Antibody Fv variants against a Micromonospora CATRA-Associated Small Protein domain-containing protein

Target sequence, possibly one domain of the protein: MLMNDFGAPGPTEILQYAIDAVNDVGESTLTPEKWEKFVHYMSLMGAALDRGDLAEIQRCRQVIEALQSLHNKTEELPEVQKTRQSEWIREHSERLTERLEQAKAGKTPPAADPRR

Starting Fv: VH: EVQLVESGGGLVQPGGSLRLSCAASGFTISDAFMNWVRQAPGKGLEWVGEIEPGDDDPTTHYAESVKGRFTISRDDSKNSLYLQMNSLKTEDTAVYYCARITFAARFYDDDDQPKDPWGQGTTVTVSS VL: DIVMTQTPLSLSVTPGQPASISCKSSQSLDSIVGNTNLNWVLQKPGQSPQRLIYEVSNRDSGVPDRFSGSGSGTDFTLKISRVEAEDVGVYYCMQRLIGITFGQGTKLEIK

Computed backbone of the complex, before any changes:
Amino acid sequence: MLMNDFGAPGPTEILQYAIDAVNDVGESTLTPEKWEKFVHYMSLMGAALDRGDLAEIQRCRQVIEALQSLHNKTEELPEVQKTRQSEWIREHSERLTERLEQAKAGKTPPAADPRR
Amino acid sequence: EVQLVESGGGLVQPGGSLRLSCAASGFTISDAFMNWVRQAPGKGLEWVGEIEPGDDDPTTHYAESVKGRFTISRDDSKNSLYLQMNSLKTEDTAVYYCARITFAARFYDDDDQPKDPWGQGTTVTVSS
Amino acid sequence: DIVMTQTPLSLSVTPGQPASISCKSSQSLDSIVGNTNLNWVLQKPGQSPQRLIYEVSNRDSGVPDRFSGSGSGTDFTLKISRVEAEDVGVYYCMQRLIGITFGQGTKLEIK
């Protein structure tokens, strides 16, 4: 409905791209510093969502997507270990995607309690 | 041993320029969130800016008070962080620290937990 | 910018007595992903700053258990159950959610 098929993305499309990026990258394997950057940018995206800053959401998405870059010097070193996301990261990325889904539907979710 | 060593401080007149260096050892600087923090005489700590981990086109962030005048860069081949300071003002007078400030420390194993080292600081005096 | 407000700014404590430092942020430091981006940093006299506590309540290695951190949202506290002479210095709270901002610092002295 608010999506732009041929030009700059509309608000709904921006939010859907963010959801897809968080899910796709979260299901990959990353090095520890890339997982730290993933968590950092999810936090920034959440703050941008709270203030309705769609341009910042889009920027955070692009950084998150770049974490899967094929051109990665650490992939050339056999001692560097890539891991799947921890259960903690999975649970908390789901909180972010849930809030993005609610914003896409026109609602603002309540603040999350990490103990839930 | 993890260590950060700053250098390049000195006396400079208002409007001048100065470049600070920070040599890192015991860890790979491009894997870390690296920061400059300053402390004016008799005052508290003030964040100056940050460079993010990553090999190509790493993102930098700046405090509003230095935006447009200061530039953070990194030379990964020398494992070193830099602060280029232009259009210096008397209020930029401070000890400048480089520091690793980890964002998500809970995601490291206890044996791999970053200590977030700080250097000894280098003094910049901006005075006519 | 997130503003960090510490109270008190100065604290004079008899050895063996408790101390408490309050830190308030201008907005919640709770991340949507579940971490709370509040650290405590100590600068002892003549020394560089060093991290004391990360993510509200986690003591760094070598930090005595008489130090404890607590809080959530916008309200955080650092407590020292029994102050010793080596605890003198300036204590800063530091937010790490959006940029980095320090509180004004609390100078702890022995009376």

The site was largely helical, spanning target Pro32 to Met42 together with Trp88, Ile89 and Arg99. The heavy CDRs supplied most of the contact, joined by CDR-L1. Below, binder residues are marked heavy or light, and unmarked residues belong to the target. Numbering is sequential along each chain.

Each mutant was built on the reference, the best design at that point, and compared with it. All structures and outcomes were computed, and none was confirmed by experiment.

Mutant 1. Heavy Phe103 to Tyr was paired with light Val33 to Pro. The CDR-H3 phenylalanine had touched Glu36, Val39 and His40, and the CDR-L1 valine had touched Met42. Put simply, the pair tightened predicted binding, and this mutant became the reference. The tyrosine added a hydrogen bond to Ser43, while the proline made backbone hydrogen bonds with His92 and Arg95. Either edit could have been responsible.

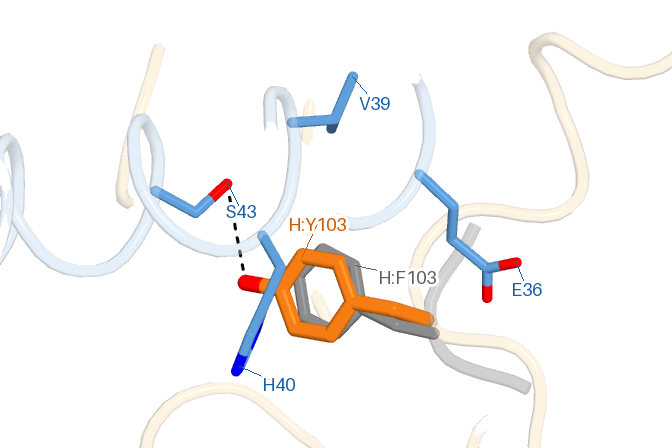
Heavy Phe103 to Tyr beside Glu36, Val39, His40 and Ser43, with the old side chain gray, the new one orange and target residues blue. Each close-up shows one of several predicted models, with close polar atoms joined by dashes; the text goes by what most predictions agree on, which may be fewer bonds.

Mutant 2. Heavy Phe107 to Ile replaced a CDR-H3 ring lying against Trp35, Glu36, Val39, Trp88 and Ile89. In silico, affinity improved over the reference, and the edit was carried forward. Isoleucine kept all those neighbors except Val39. An aliphatic side chain may have fitted beside the tryptophans more comfortably than a rigid ring.

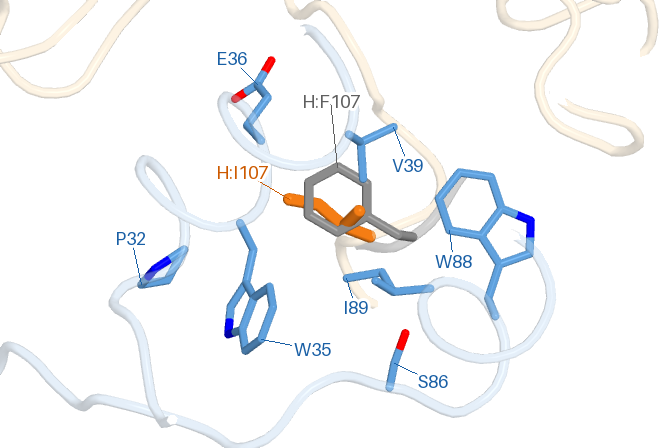
Heavy Phe107 to Ile among Trp35, Glu36, Val39, Trp88 and Ile89.

Mutant 3. Heavy Glu52 to Tyr came with heavy Arg106 to Leu. The CDR-H2 glutamate had formed a salt bridge with Lys37 and a hydrogen bond to Tyr41, and the CDR-H3 arginine had rested on Trp88. The predicted binding outcome was a large loss against the reference, and both edits were dropped. The Fv could not be placed reliably, so a broken salt bridge was only a plausible cause.

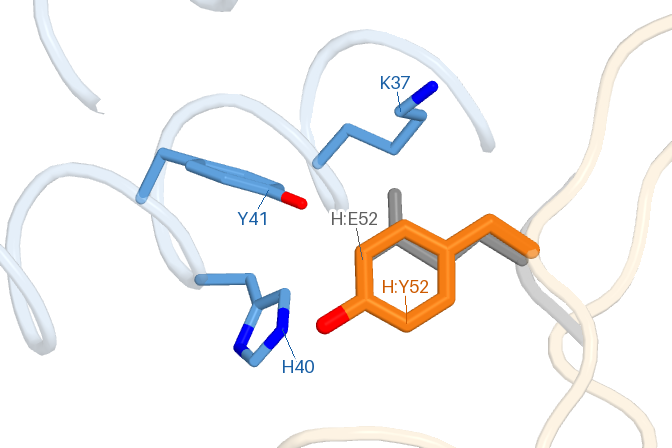
Heavy Glu52 to Tyr, laid onto the earlier design's pose, near Lys37, His40 and Tyr41.

Mutant 4. Heavy Glu52 to Val changed that same partner of Lys37 and Tyr41, this time alone. The Fv was predicted to stick far less tightly, so the reference stood. Valine only grazed Lys37, His40 and Tyr41, while heavy Phe33 lost contact with Lys37 and heavy Pro53 with Glu33. The carboxylate probably anchored this region through bonds that valine could not make.

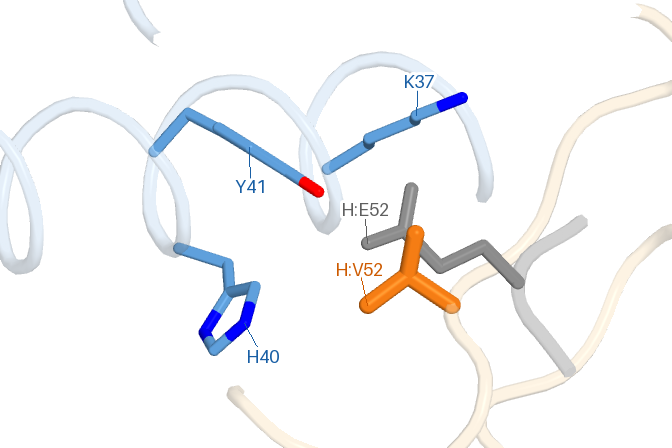
Heavy Glu52 to Val, with Lys37, His40 and Tyr41.

Mutant 5. Heavy Tyr103 to Trp replaced a residue that touched Glu36, Val39 and His40 and hydrogen-bonded to Ser43. Computed affinity declined relative to the reference, and tyrosine stayed. Tryptophan kept the same neighbors but bonded to His40 instead of Ser43. Its bulkier ring may have been harder to accommodate against the helix.

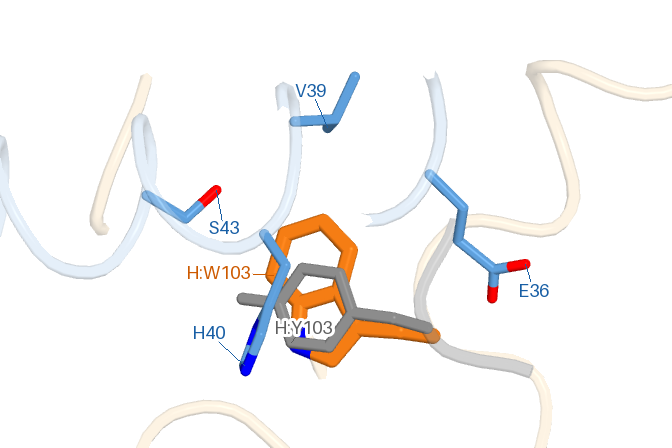
Heavy Tyr103 to Trp beside Glu36, Val39, His40 and Ser43.

Mutant 6. Light Pro33 to Asp altered a residue that lay against Arg95 and made a backbone hydrogen bond to His92. The modelled binding outcome was a wash, leaving the reference unchanged. Aspartate kept the His92 bond, touched Met42 and hydrogen-bonded to Ser43. These additions perhaps offset losing its Arg95 contact and that of light Ile32 with His92.

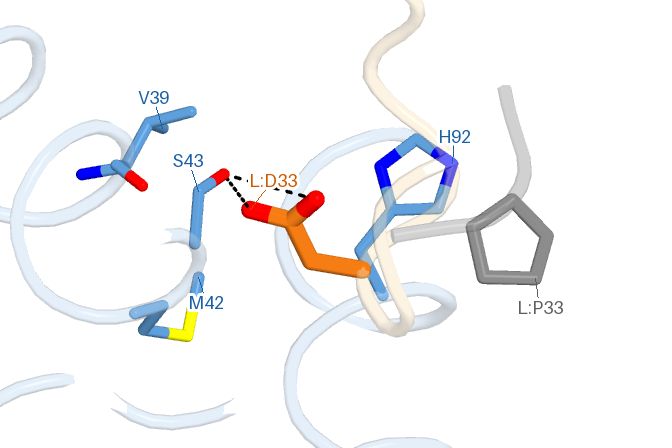
Light Pro33 to Asp near Met42, Ser43 and His92, with the old binder laid onto the new pose.

Mutant 7. Light Pro33 to Thr replaced the same proline beside His92 and Arg95. In short, the Fv was expected to hold less tightly than the reference, and proline remained. Threonine made the contacts that aspartate had, so these did not explain the difference. Elsewhere, heavy Tyr103 lost its Ser43 bond, a possible contributor.

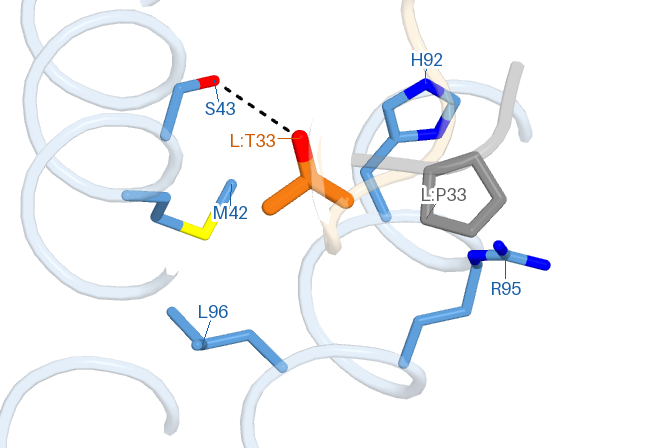
Light Pro33 to Thr near Met42, Ser43, His92 and Arg95, with the old binder laid onto the new pose.

Mutant 8. Heavy Thr28 to Ser removed a methyl group from a CDR-H1 residue that only brushed Thr74. In silico, affinity was on par with the reference, and the edit was not kept. Serine had no persistent target contact, suggesting a position peripheral to the interface.

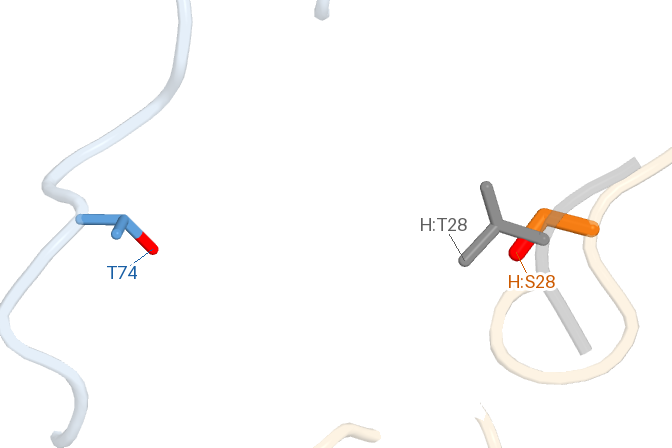
Heavy Thr28 to Ser, with Thr74.

Mutant 9. Light Arg96 to Ile changed a CDR-L3 residue with no consistent target contact. The predicted binding outcome was a gain, and this mutant became the reference. Isoleucine scarcely reached His40, but neighboring light Leu97 now met Ala47. Heavy Tyr103 lost its Val39 contact and Ser43 bond, and heavy Pro53 parted from Lys37. The contacts offered no clear explanation, although removing a long, charged side chain may have let the loop settle.

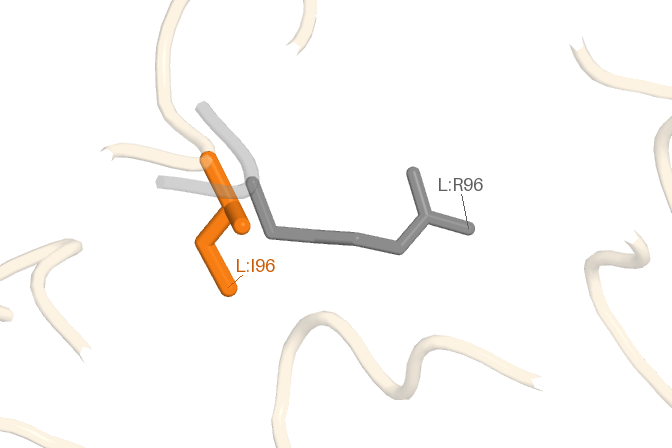
Light Arg96 to Ile, with no target residue near enough to draw.

Mutant 10. Heavy Asp56 to Leu accompanied heavy Tyr108 to Thr. The CDR-H2 aspartate had no regular partner, whereas the CDR-H3 tyrosine had hydrogen-bonded to Glu36. Put simply, the Fv was predicted to stick about as before, and neither edit was retained. Leucine found no partner either, and threonine only skimmed Ser86. New Ser86 contacts from heavy Arg106 and heavy Asp109 may have balanced the lost Glu36 bond and heavy Ile107's separation from Trp88.

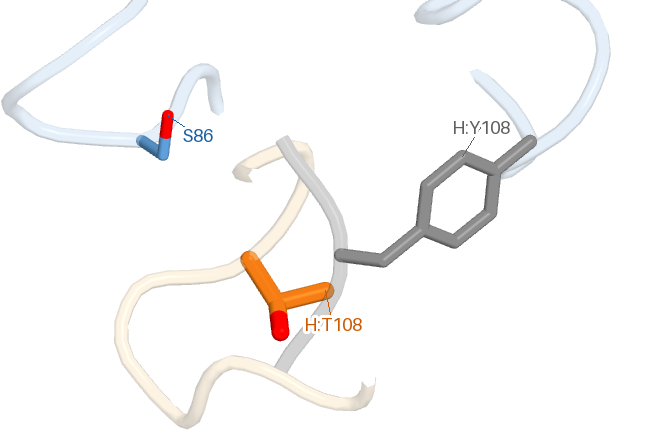
Heavy Tyr108 to Thr near Ser86, with the old binder laid onto the new pose.

Mutant 11. Light Ser31 to Asn lengthened a CDR-L1 residue that hydrogen-bonded to Ser43. Computed affinity roughly matched that of the reference, which stood. Asparagine instead touched Gly46 and Ala47 and made a backbone hydrogen bond with Arg99, apparently an even exchange.

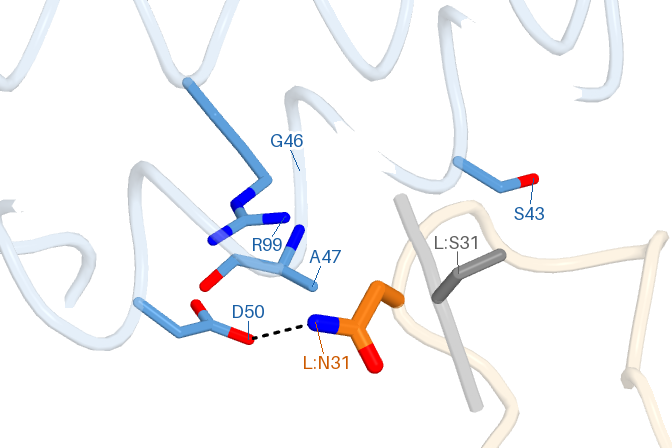
Light Ser31 to Asn, with Ser43, Gly46, Ala47 and Arg99.

Mutant 12. Heavy Ile107 to Leu moved the branch point of a side chain touching Trp35, Glu36, Trp88 and Ile89. Against the reference, the predicted binding outcome was a wash, and isoleucine stayed. Leucine traded Glu36 for Val39 and kept the rest, suggesting that this hydrophobic patch accepted either aliphatic shape.

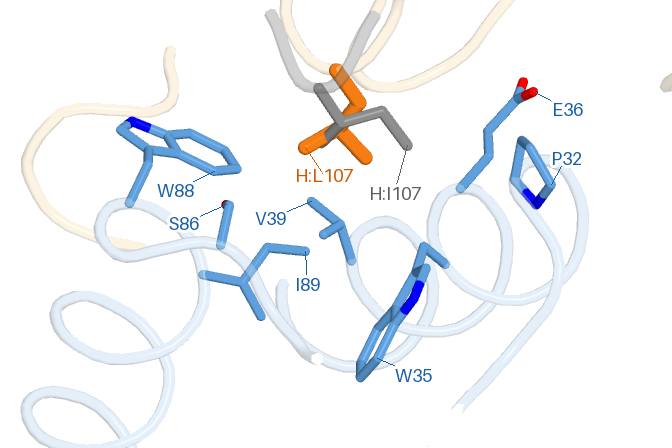
Heavy Ile107 to Leu among Trp35, Glu36, Val39, Trp88 and Ile89.

Mutant 13. Heavy Tyr103 to Gln replaced a residue that by now lay against Glu36 and His40. The modelled Fv held on about as tightly as the reference, and the edit was set aside. Glutamine kept both neighbors and the backbone bond to Glu36, and added a hydrogen bond to His40. An aromatic ring therefore seemed dispensable here.

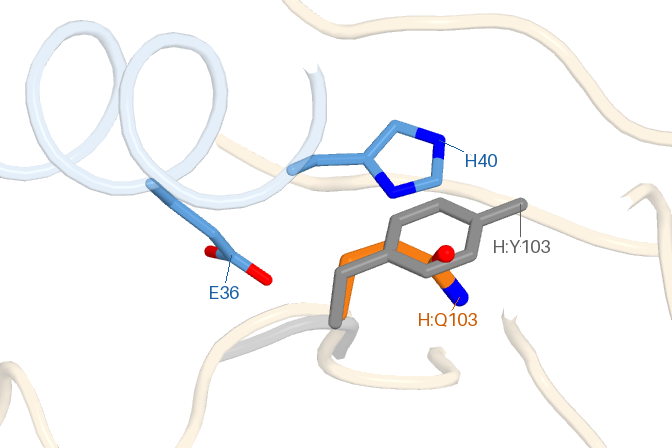
Heavy Tyr103 to Gln beside Glu36 and His40.

Mutant 14. Heavy Tyr103 to Thr was combined with light Leu97 to Ile. The tyrosine had touched Glu36 and His40, and the CDR-L3 leucine had covered Ser43 and Ala47. In silico, affinity fell below that of the reference, and both edits were dropped. Threonine added a hydrogen bond to Glu36, but isoleucine made only glancing contacts and light Ser31 lost its Ser43 bond. Looser packing was a possible cause, though the two edits could not be separated.

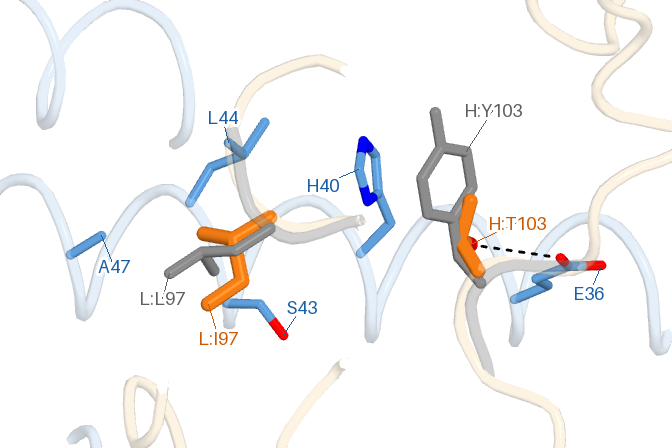
Light Leu97 to Ile and heavy Tyr103 to Thr, with Glu36, His40, Ser43, Leu44 and Ala47.

Mutant 15. Heavy Ala104 to Tyr and heavy Arg106 to Ile changed CDR-H3 residues resting on Val39 and Trp88, respectively. The computed binding outcome was a large loss, so the reference stood. Tyrosine reached Glu36, Val39 and His40, and isoleucine still met Trp88. However, the Fv shifted, and light Ser31 and light Asn35 lost their bonds to Ser43. A ring in place of a methyl may have forced the move, but neither edit was tested alone.

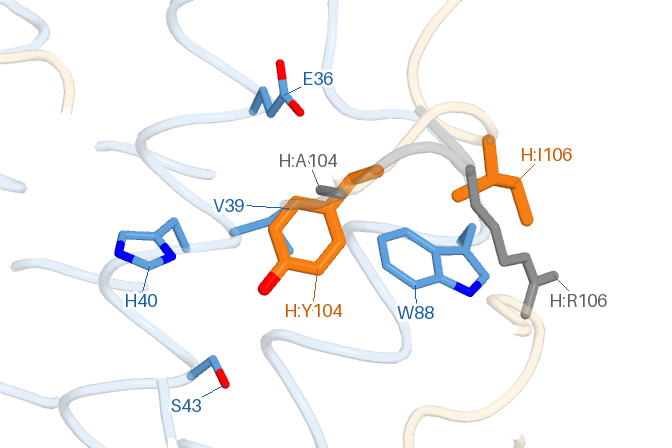
Heavy Ala104 to Tyr and heavy Arg106 to Ile, with Glu36, Val39, His40, Ser43 and Trp88.

Mutant 16. Light Asn37 to His enlarged a CDR-L1 residue in faint contact with Ser43. Put simply, predicted binding stayed much as before, and the edit was not adopted. Histidine hydrogen-bonded to Ser43, a gain perhaps cancelled by heavy Tyr108's reduced contact with Glu36.

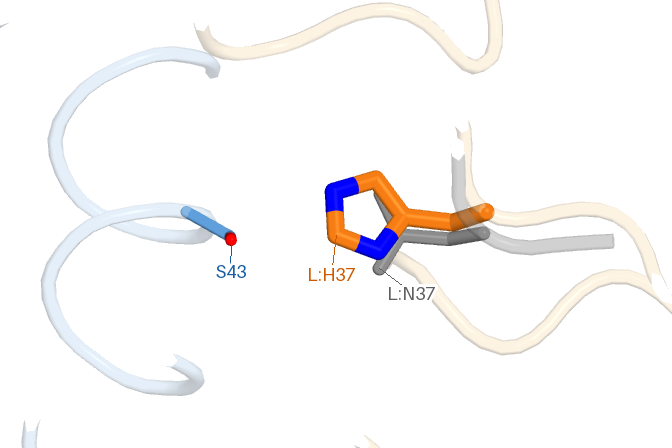
Light Asn37 to His beside Ser43.

The best design overall was mutant 9, with far stronger predicted binding than the start. It carried heavy Phe103 to Tyr, heavy Phe107 to Ile, light Val33 to Pro and light Arg96 to Ile.

Final Fv: VH: EVQLVESGGGLVQPGGSLRLSCAASGFTISDAFMNWVRQAPGKGLEWVGEIEPGDDDPTTHYAESVKGRFTISRDDSKNSLYLQMNSLKTEDTAVYYCARITYAARIYDDDDQPKDPWGQGTTVTVSS VL: DIVMTQTPLSLSVTPGQPASISCKSSQSLDSIPGNTNLNWVLQKPGQSPQRLIYEVSNRDSGVPDRFSGSGSGTDFTLKISRVEAEDVGVYYCMQILIGITFGQGTKLEIK

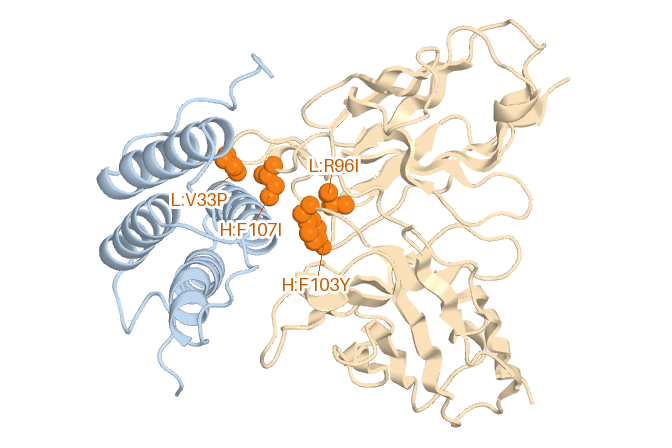
The whole final complex, with the target pale blue, the binder pale orange and side chains that differ from the start as orange spheres.

Against this target, the predictions favored glutamate at heavy 52, paired with Lys37 and Tyr41, and isoleucine or leucine at heavy 107, against Trp35, Trp88 and Ile89. Heavy 103 accepted tyrosine or glutamine beside Glu36 and His40. Light 33 accepted proline or aspartate near His92, and isoleucine was favored over arginine at light 96. Polar light Ser31 and light Asn35 engaged Ser43, while light Leu97 covered Ser43 and Ala47.

The predictions argued against giving up the heavy 52 carboxylate, and against tryptophan at heavy 103 or threonine at light 33. They also disfavored tyrosine at heavy 104 with isoleucine at heavy 106, and threonine at heavy 103 with isoleucine at light 97, although those cautions applied only to the pairs.